A minibinder against a zinc/iron-chelating domain-containing protein

A tryptophan, the second of an adjacent pair in a loop near the C-terminus, marks this site on a zinc/iron-chelating domain-containing protein from the PVC group of bacteria. Other aromatic rings and several basic side chains share the surface. All structures and binding effects described here come from computation, not measurement, and may be mistaken.

The target sequence is: MLKTDNKWYREGLHFECTGCGDCCAGPEEGYIWITKKEIEFLAKHLGLSVEEVKKKHLNRIGRKYSIKEDKKTKDCIFLTRKKDGCRGCAVYPVRPNQCRTWPFWSFNLHTPDQWNMAAARCPGINRGKFYSFEEIEQIKNQKQWWDDN

The starting minibinder, 69 residues long, is: QTREQYREVMEELIERGVPRNPEELRRMARRALRRAGFSAAEAEAIVRRLRGSRTAADLFFELMDLLSQ

The two are predicted to dock like this:
């Protein structure tokens, strides 16, 4: 039996970002991992040096970096309120791959129940654009959140 | 196949982040290993290789190093 034949989402799934901002928000502490190359992209976008970005916007966790959060709310520091009342990422064009691949993470996709838990937090899940099984697998597997080479 | 299973565990751990304390790290690791197809005995053997008395962050990176080999 092929591994893909056992995947509960082989018929595909729907998703569209609605601008709710909940994936960037607390109240629980989160880690948004950012690679060396992604720090360079962020620095260029912000008009800062890499060292300025590290100091101002990142926490060092061991040998890796995570984007800072507001200490009280645990919101990502780049979470912002837009003019239309929606929330979003102030650095959307250069957001880390972790954020780009939401909601098609291994954890969310493991079981239908885990997917439904993600949907309770993210109103764009099960709506909008159709993603085929192959597209979902590509997104899930394009996870270079970690400089692991 | 073991290398693939290790990669799956590493991906889940990265997605979940560093837990509050070492005990939570060990529980998270066991659950992730079981989801990736390791038996309970195999998962426990791996978790036991982690040193005690360290911070959750230290153990997290120790586990990531173990799985990347």
């Amino acid at each position: 039996m092929l591994k893909t034949d056992n995947k509960w989402y082989r018929e595909g799934l729907h998703f569209e970002c609605t601008g709710c901002g909940d994936c960037c928000a607390g109240p629980e502490e989160g880690y948004i991992w950012i690679t060396k190359k992604e720090i360079e992209f962020l620095a260029k976008h912000l008009g800062l040096s890499v060292e300025e970005v590290k100091k101002k916007h990142l926490n060092r966790i061991g040998r890796k970096y995570s984007i800072k959060e507001d200490k009280k709310t645990k919101d990502c520091i780049f979470l912002t309120r837009k003019k239309d009342g929606c929330r979003g990422c102030a650095v959307y064009p250069v957001r880390p791959n972790q954020c780009r691949t939401w909601p098609f993470w291994s954890f969310n996709l493991h079981t239908p129940d885990q997917w439904n838990m993600a949907a309770a937090r993210c109103p764009g899940i099960n709506r909008g654009k159709f993603y085929s099984f192959e597209e979902i697998e590509q997104i899930k597997n394009q996870k270079q959140w970690w400089d692991d080479n | 196949q073991t290398r693939e299973q290790y990669r799956e565990v590493m991906e889940e751990l990265i997605e979940r982040g560093v837990p509050r304390n070492p005990e939570e790290l060990r529980r998270m690791a066991r659950r992730a290993l079981r989801r990736a197809g390791f038996s309970a005995a195999e998962a426990e053997a791996i978790v036991r290789r982690l040193r005690g008395s360290r911070t959750a962050a230290d153990l997290f990176f120790e586990l990531m190093d173990l799985l990347s080999q």

That tryptophan, target W146, initially touches binder I14 on helix 1 and F60, F61 and M64 on helix 4. Helix 1 also meets target W105, S106 and F107. Each variant is made from the best design so far, the incumbent, and compared with it.

The first variant combines E12G, F61H and M64F. Binder E12 lies against target F107, F61 spans target I61 through K64 and reaches W146, and M64 also touches W146. Predicted binding is much weaker, and no reliable bound arrangement emerges. A more polar ring at 61 or a stiffer side chain at 64 could disturb helix 4's fit, but the three effects cannot be separated.

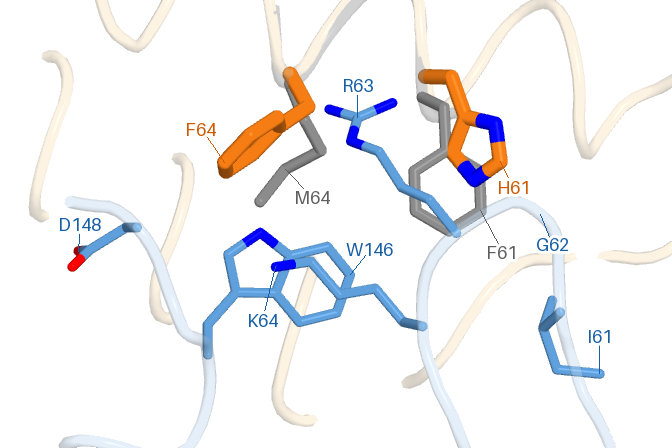
F61H and M64F are overlaid on the earlier pose, with old side chains gray, new ones orange and target residues, including I61, K64 and W146, blue. Dashes in these pictures mark polar contacts in a single prediction; the description keeps to bonds found in a majority of the models.

V18Y alters the loop after helix 1, where the valine touches target Y31 and W33. The mutation is computed to be strongly unfavorable. The binder cannot be placed with confidence, perhaps because the space beside these two rings is too tight for a third.

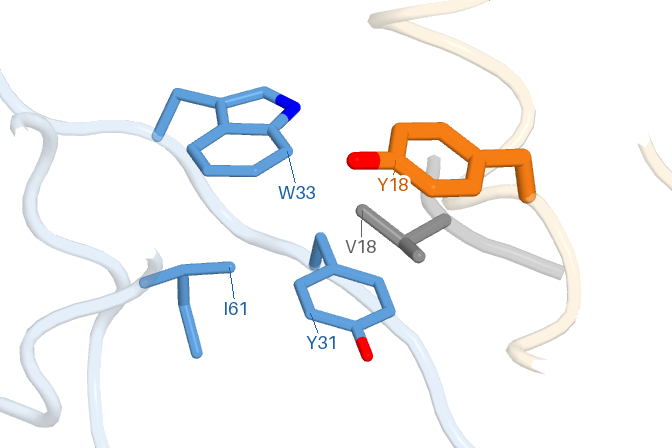
V18Y is overlaid on the earlier pose beside target Y31, W33 and I61.

E15D, R16L and F61L come together. Binder E15 hydrogen-bonds to the backbone of target S106 and F107 and forms a salt bridge with K143; R16 touches target F107, and F61 lies between target I61 and W146. Predicted binding is weaker, and the pose is uncertain. Aspartate, one methylene shorter, may fail to reach the glutamate's partners, although the other mutations could contribute.

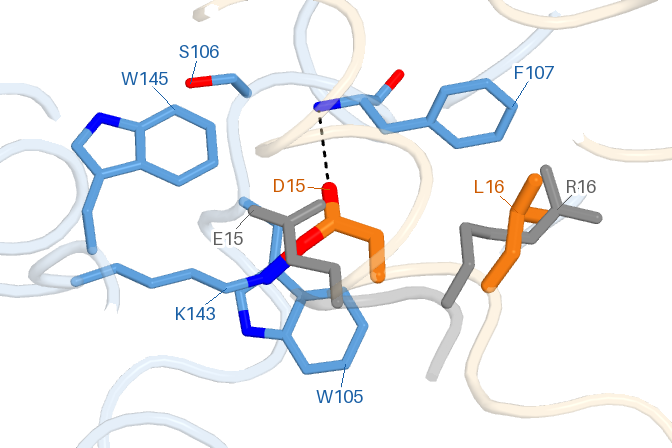
E15D and R16L appear with target W105, S106, F107 and K143.

Another variant joins E12S, I14V, E15D and F61Y. Binder E12, E15 and F61 have the contacts already described, while I14 nestles against target W33, W145 and W146, with a backbone hydrogen bond to W33. The set is computed to be very unfavorable, and no dependable pose results. Shortening three contacting side chains on one helix may remove too much support, but no single mutation can be blamed.

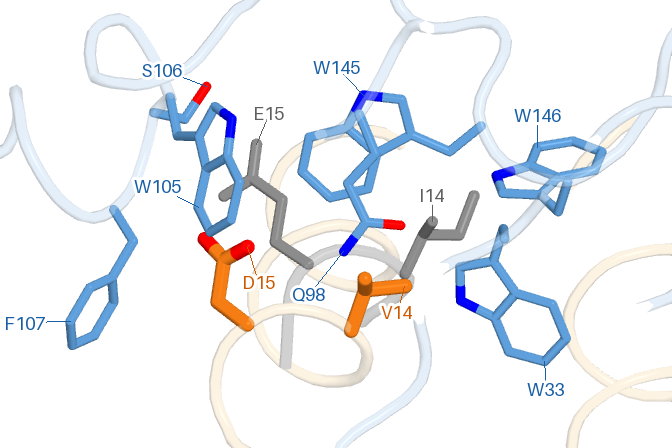
E15D and I14V are drawn among target W33, S106, F107, W145 and W146.

Next come E11D, A57V and F61L. Binder E11 hydrogen-bonds to target S106 and pairs with K143, A57 on helix 4 has no steady partner, and F61 covers target I61 through K64 and W146. Predicted binding is stronger, and this variant becomes the incumbent. D11 only rests against target K143, L61 keeps target I61 and W146, and V57 reaches target Y31. Binder M10 gains target W146, while the I14 hydrogen bond and V18 contact with target W33 disappear. Added nonpolar contact may outweigh the lost polar bonds, though the credit belongs to the whole set.

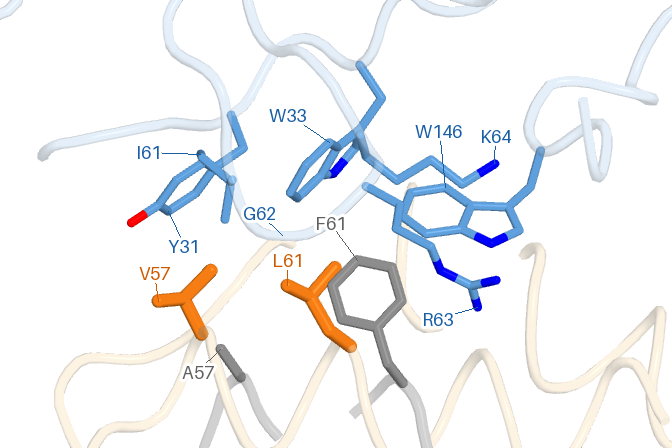
F61L and A57V are shown with target Y31, W33, I61 and W146.

V18F replaces the loop valine, which now touches only target Y31. The result is much weaker predicted binding, without a trustworthy pose. Since phenylalanine fares as tyrosine does, the bulk of the ring is a likelier cause than the hydroxyl.

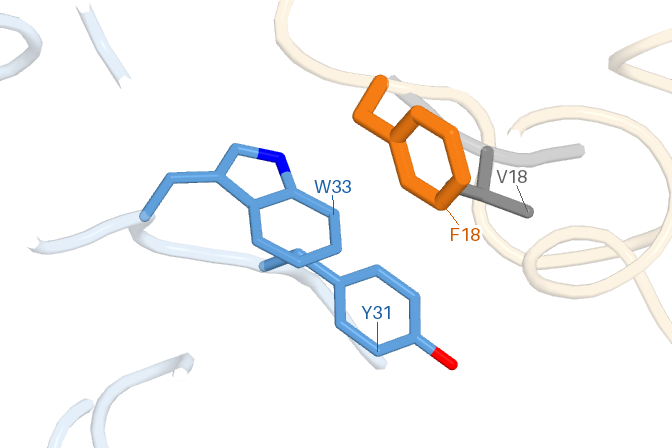
V18F appears beside target Y31 and W33.

M64Q puts an amide in place of the helix 4 methionine that lies on target W146. It is computed to be unfavorable. Q64 holds no steady contact, and the binder shifts, losing M10's contact with target W146 while G17 and R20 replace V18 at target Y31. Glutamine has roughly methionine's length, so its polarity probably makes it the poorer partner for the indole ring.

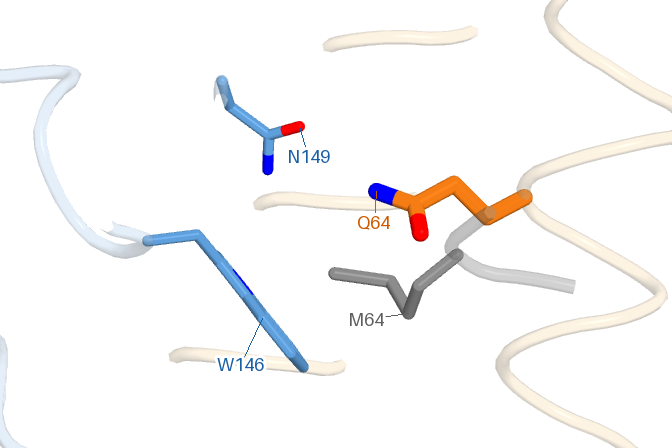
M64Q is drawn with target W146 and N149.

E12G, now alone, removes a helix 1 side chain that touches target F107. Predicted binding is essentially unchanged, and the incumbent stays. The contact disappears, while binder R35 gains packing and a hydrogen bond with target H110. Either the glutamate contributes little or the gain offsets its loss, which suggests that the first variant's trouble lies mainly in helix 4.

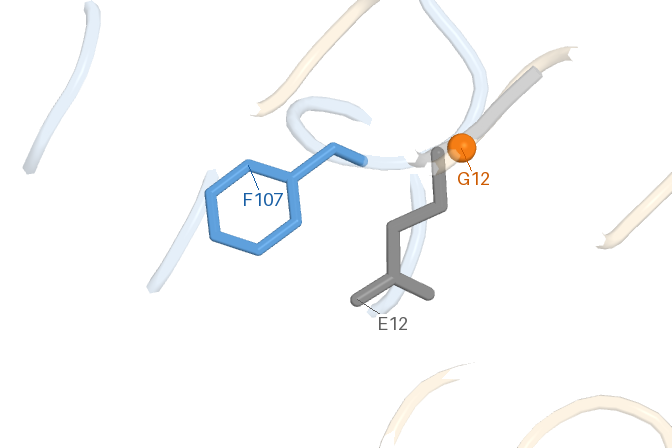
E12G is shown next to target F107.

R7Q, I14M and E15N all fall on helix 1. R7 has no steady partner, I14 touches target Q98, W145 and W146, and E15 bonds to the backbone of target S106 and F107. Together they weaken predicted binding. Q7 remains unengaged, M14 retains only target W145, and N15 touches target W105 and F107 without the hydrogen bonds. These losses plausibly outweigh a new bond from binder D65 to target W146.

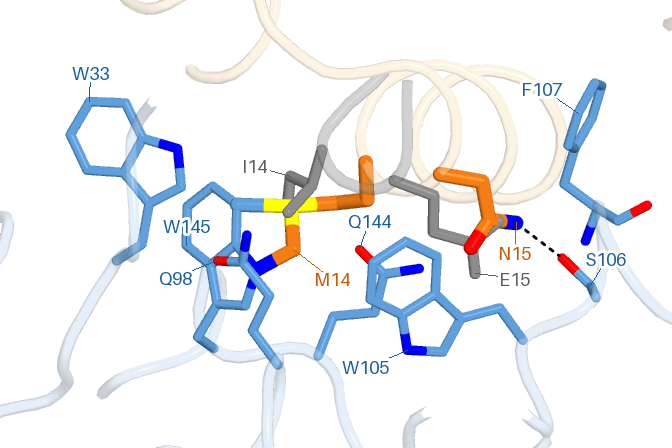
E15N and I14M appear among target Q98, W105, S106, F107 and W145.

F60M exchanges the helix 4 ring that contacts target W33 and W146 for a flexible chain. The exchange is computed to be highly unfavorable and leaves the binder's placement uncertain. Both residues are hydrophobic, so the tryptophans seem to need the broad, rigid surface of the ring.

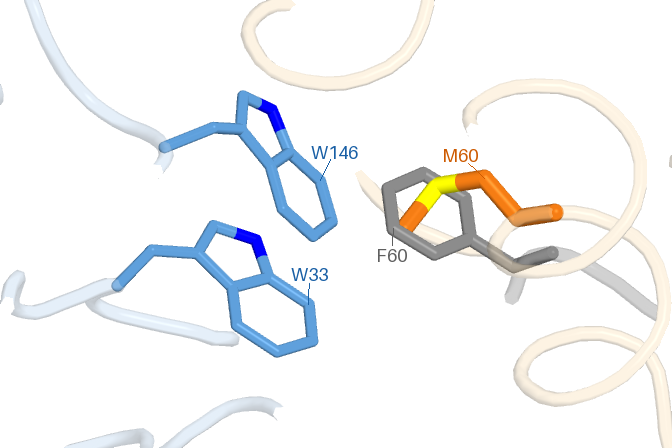
F60M is drawn with target W33 and W146.

D11E, R16F and M64F change residues that touch target K143, F107 and W146, respectively. Predicted binding is far weaker, with no clear pose to interpret. M64F has now appeared in two poor combinations, hinting that a ring fits badly there, but neither isolates it.

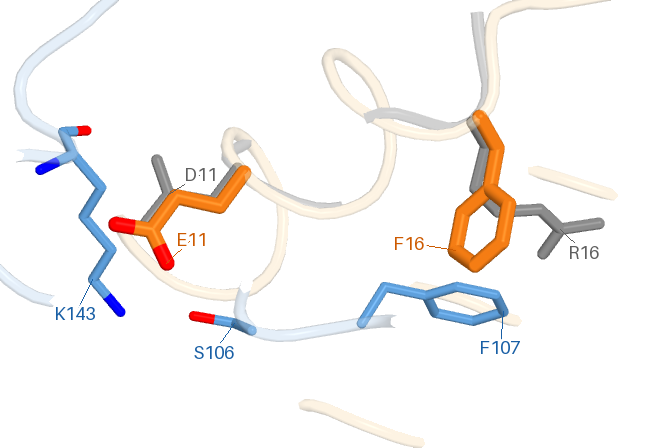
D11E and R16F are overlaid on the earlier pose near target S106, F107 and K143.

The next variant carries E8M, I14V, E15F and V18I. E8 has no steady contact, I14 meets target Q98, W145 and W146, E15 holds the backbone of target S106 and F107, and V18 touches target Y31. The combination is computed to be favorable, and all four mutations pass into the incumbent. In a shifted pose, M8 meets target S106 and H110, V14 trades target W146 for W105, F15 lies on target F107, and I18 keeps target Y31. Binder D11 now bonds to the backbone of target S106, and binder E4 pairs with target K140. D11 appears to inherit E15's polar role, which would free position 15 for aromatic packing.

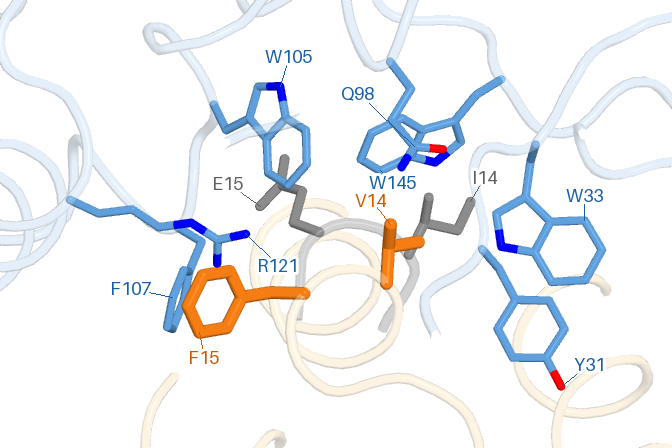
E15F and I14V are shown with target Q98, W105, F107, R121 and W145.

D11E, I18G and D65R follow. In the new incumbent, D11 bonds to the backbone of target S106 and F107 and pairs with K143, I18 touches target Y31, and D65 on helix 4 pairs with target R63 and hydrogen-bonds to W146. Predicted binding becomes much weaker. E11 keeps the backbone bonds but not the salt bridge, G18 trades its packing for a backbone bond to target E29, and R65 finds no partner. Binder L61 and S68 also leave target W146. Losing two charge pairs and putting a positive charge near target R63 may explain part of the decline.

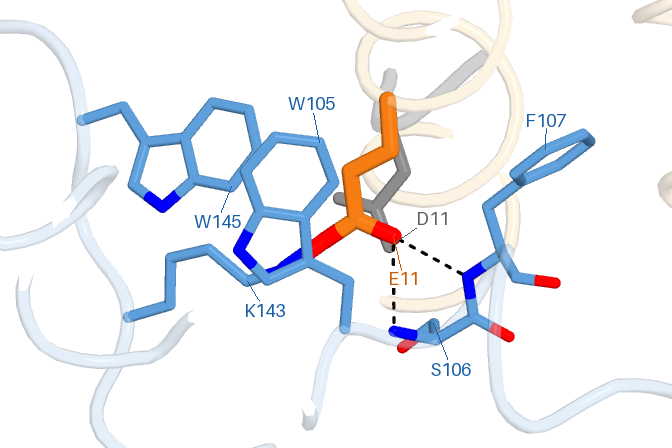
D11E appears with target W105, S106, F107, K143 and W145.

R7V replaces a helix 1 arginine that now hydrogen-bonds to target N141. Predicted binding is much stronger, and the mutation is carried forward. V7 sits against target W146 and makes a backbone hydrogen bond to W145. Binder Y6 gains target W146, M8 gains target F107, and M10 moves from target W146 to W145, although V14 loses target Q98 and L61 loses target W146. A compact nonpolar side chain probably lets the tryptophan pair settle against helix 1.

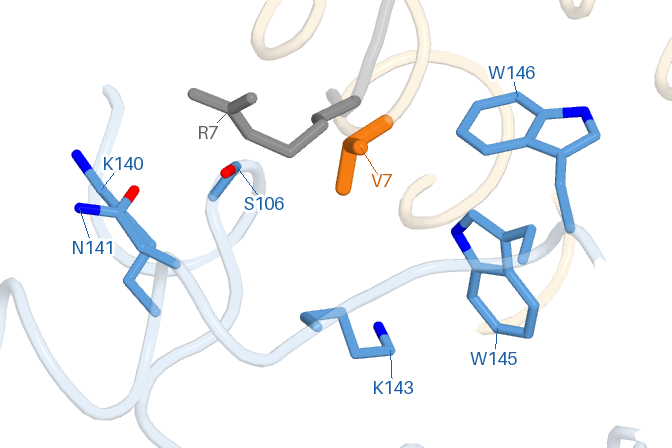
R7V is drawn among target N141, K143, W145 and W146.

V57N alters a helix 4 residue that now fits against target Y31, W33 and I61. This mutation is computed to be unfavorable. Asparagine touches and hydrogen-bonds to target Y31 but loses the other two partners. The new bond apparently does not repay the lost hydrophobic packing.

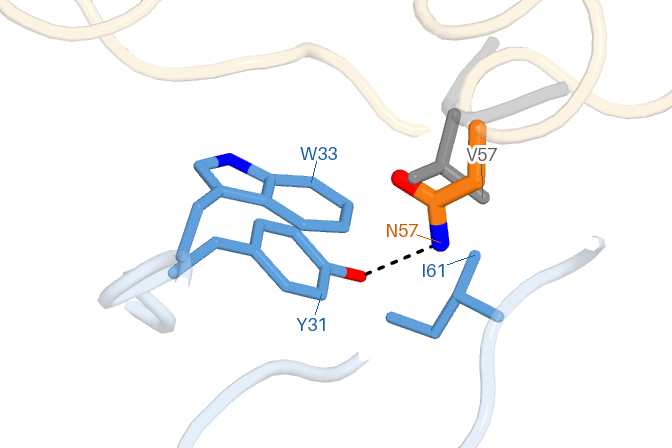
V57N is shown beside target Y31, W33 and I61.

D11L removes the carboxylate that bonds to the backbone of target S106 and F107, pairs with K143 and hydrogen-bonds to W145. Far weaker predicted binding follows, and the pose becomes unreliable. Leucine has a similar branched shape but can make none of these bonds, so the polar network is probably what matters here.

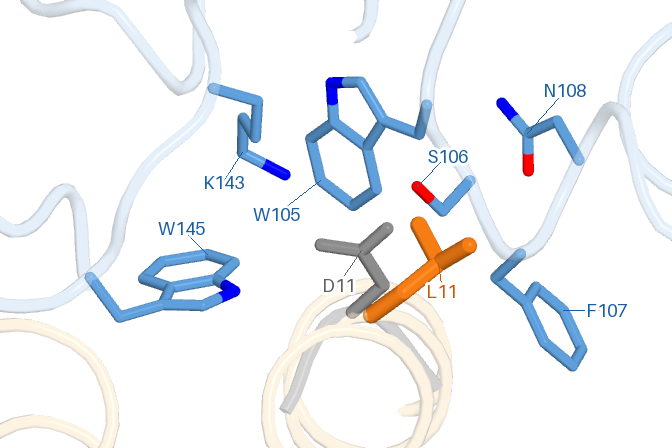
D11L is overlaid on the earlier pose among target S106, F107, K143 and W145.

R3V changes the start of helix 1, where arginine hydrogen-bonds to the backbone of target K143. Predicted binding stays about level, and the incumbent is retained. V3 makes no lasting contact. The bond seems dispensable, perhaps because water readily replaces it.

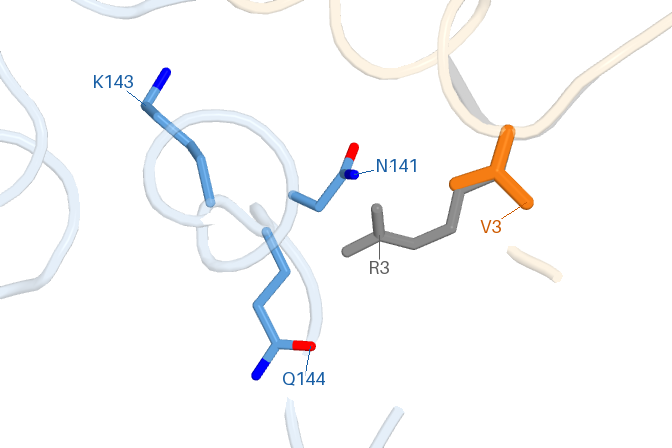
R3V appears near target N141, K143 and Q144.

L61Y puts a phenol where the helix 4 leucine touches target W33, I61 and K64. It is computed to be strongly unfavorable. Tyrosine keeps the same partners, but binder V57 loses target W33, M64 moves from target W146 to W33, and V7 gains packing with target W145. The larger ring may displace its neighbors, though the contacts do not fully explain so large a penalty.

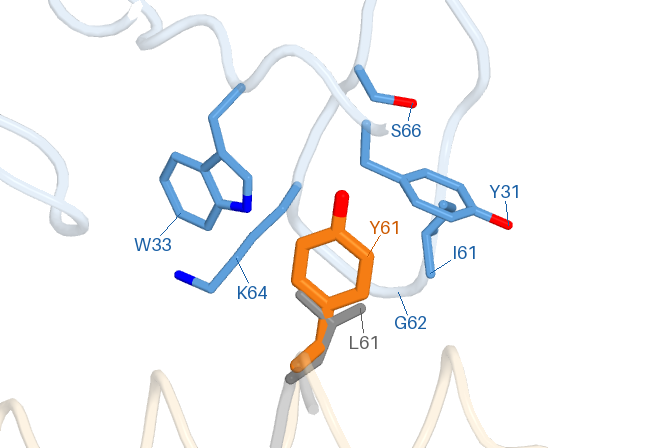
L61Y is drawn with target Y31, W33, I61 and K64.

The best design overall is the incumbent established by R7V. It carries R7V, E8M, E11D, I14V, E15F, V18I, A57V and F61L, its interface is modelled with confidence, and its predicted binding is much stronger than that of the starting design.

Its sequence is: QTREQYVMVMDELVFRGIPRNPEELRRMARRALRRAGFSAAEAEAIVRRLRGSRTAVDLFLELMDLLSQ

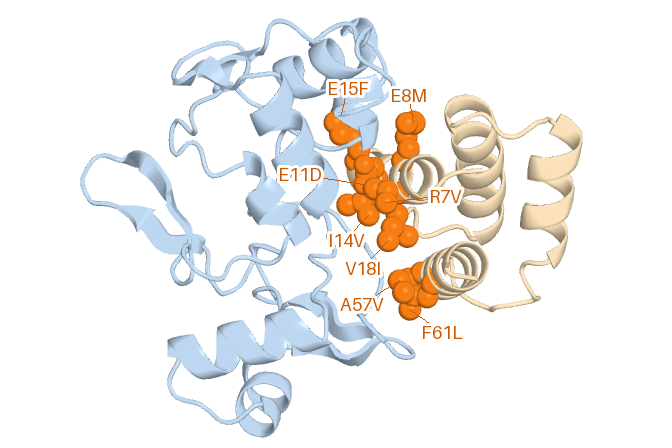
The final complex shows the target in pale blue and the binder in pale orange, with side chains that differ from the start as orange spheres.

The predictions favor a largely hydrophobic face on helices 1 and 4, built around one polar anchor. That anchor is an aspartate at binder position 11, which engages target K143, W145 and the backbone of S106 and F107. Beside it, a compact nonpolar residue at position 7 suits target W145 and W146. Binder M8, V14, F15 and I18 are favored as a group, with F15 finally lying among target W102, F107, M117, A118 and R121. On helix 4, the preferred residues are valine at 57, phenylalanine at 60 and leucine at 61, all meeting target W33, and methionine at 64 against the tryptophan pair.

The predictions disfavor aromatic rings at binder position 18, tyrosine at 61, amides at 57 or 64, and loss of either the ring at 60 or the carboxylate at 11. Phenylalanine at 64 and arginine at 65 are suspect only from combinations. Positions 3 and 12 can each give up their target contact at little computed cost.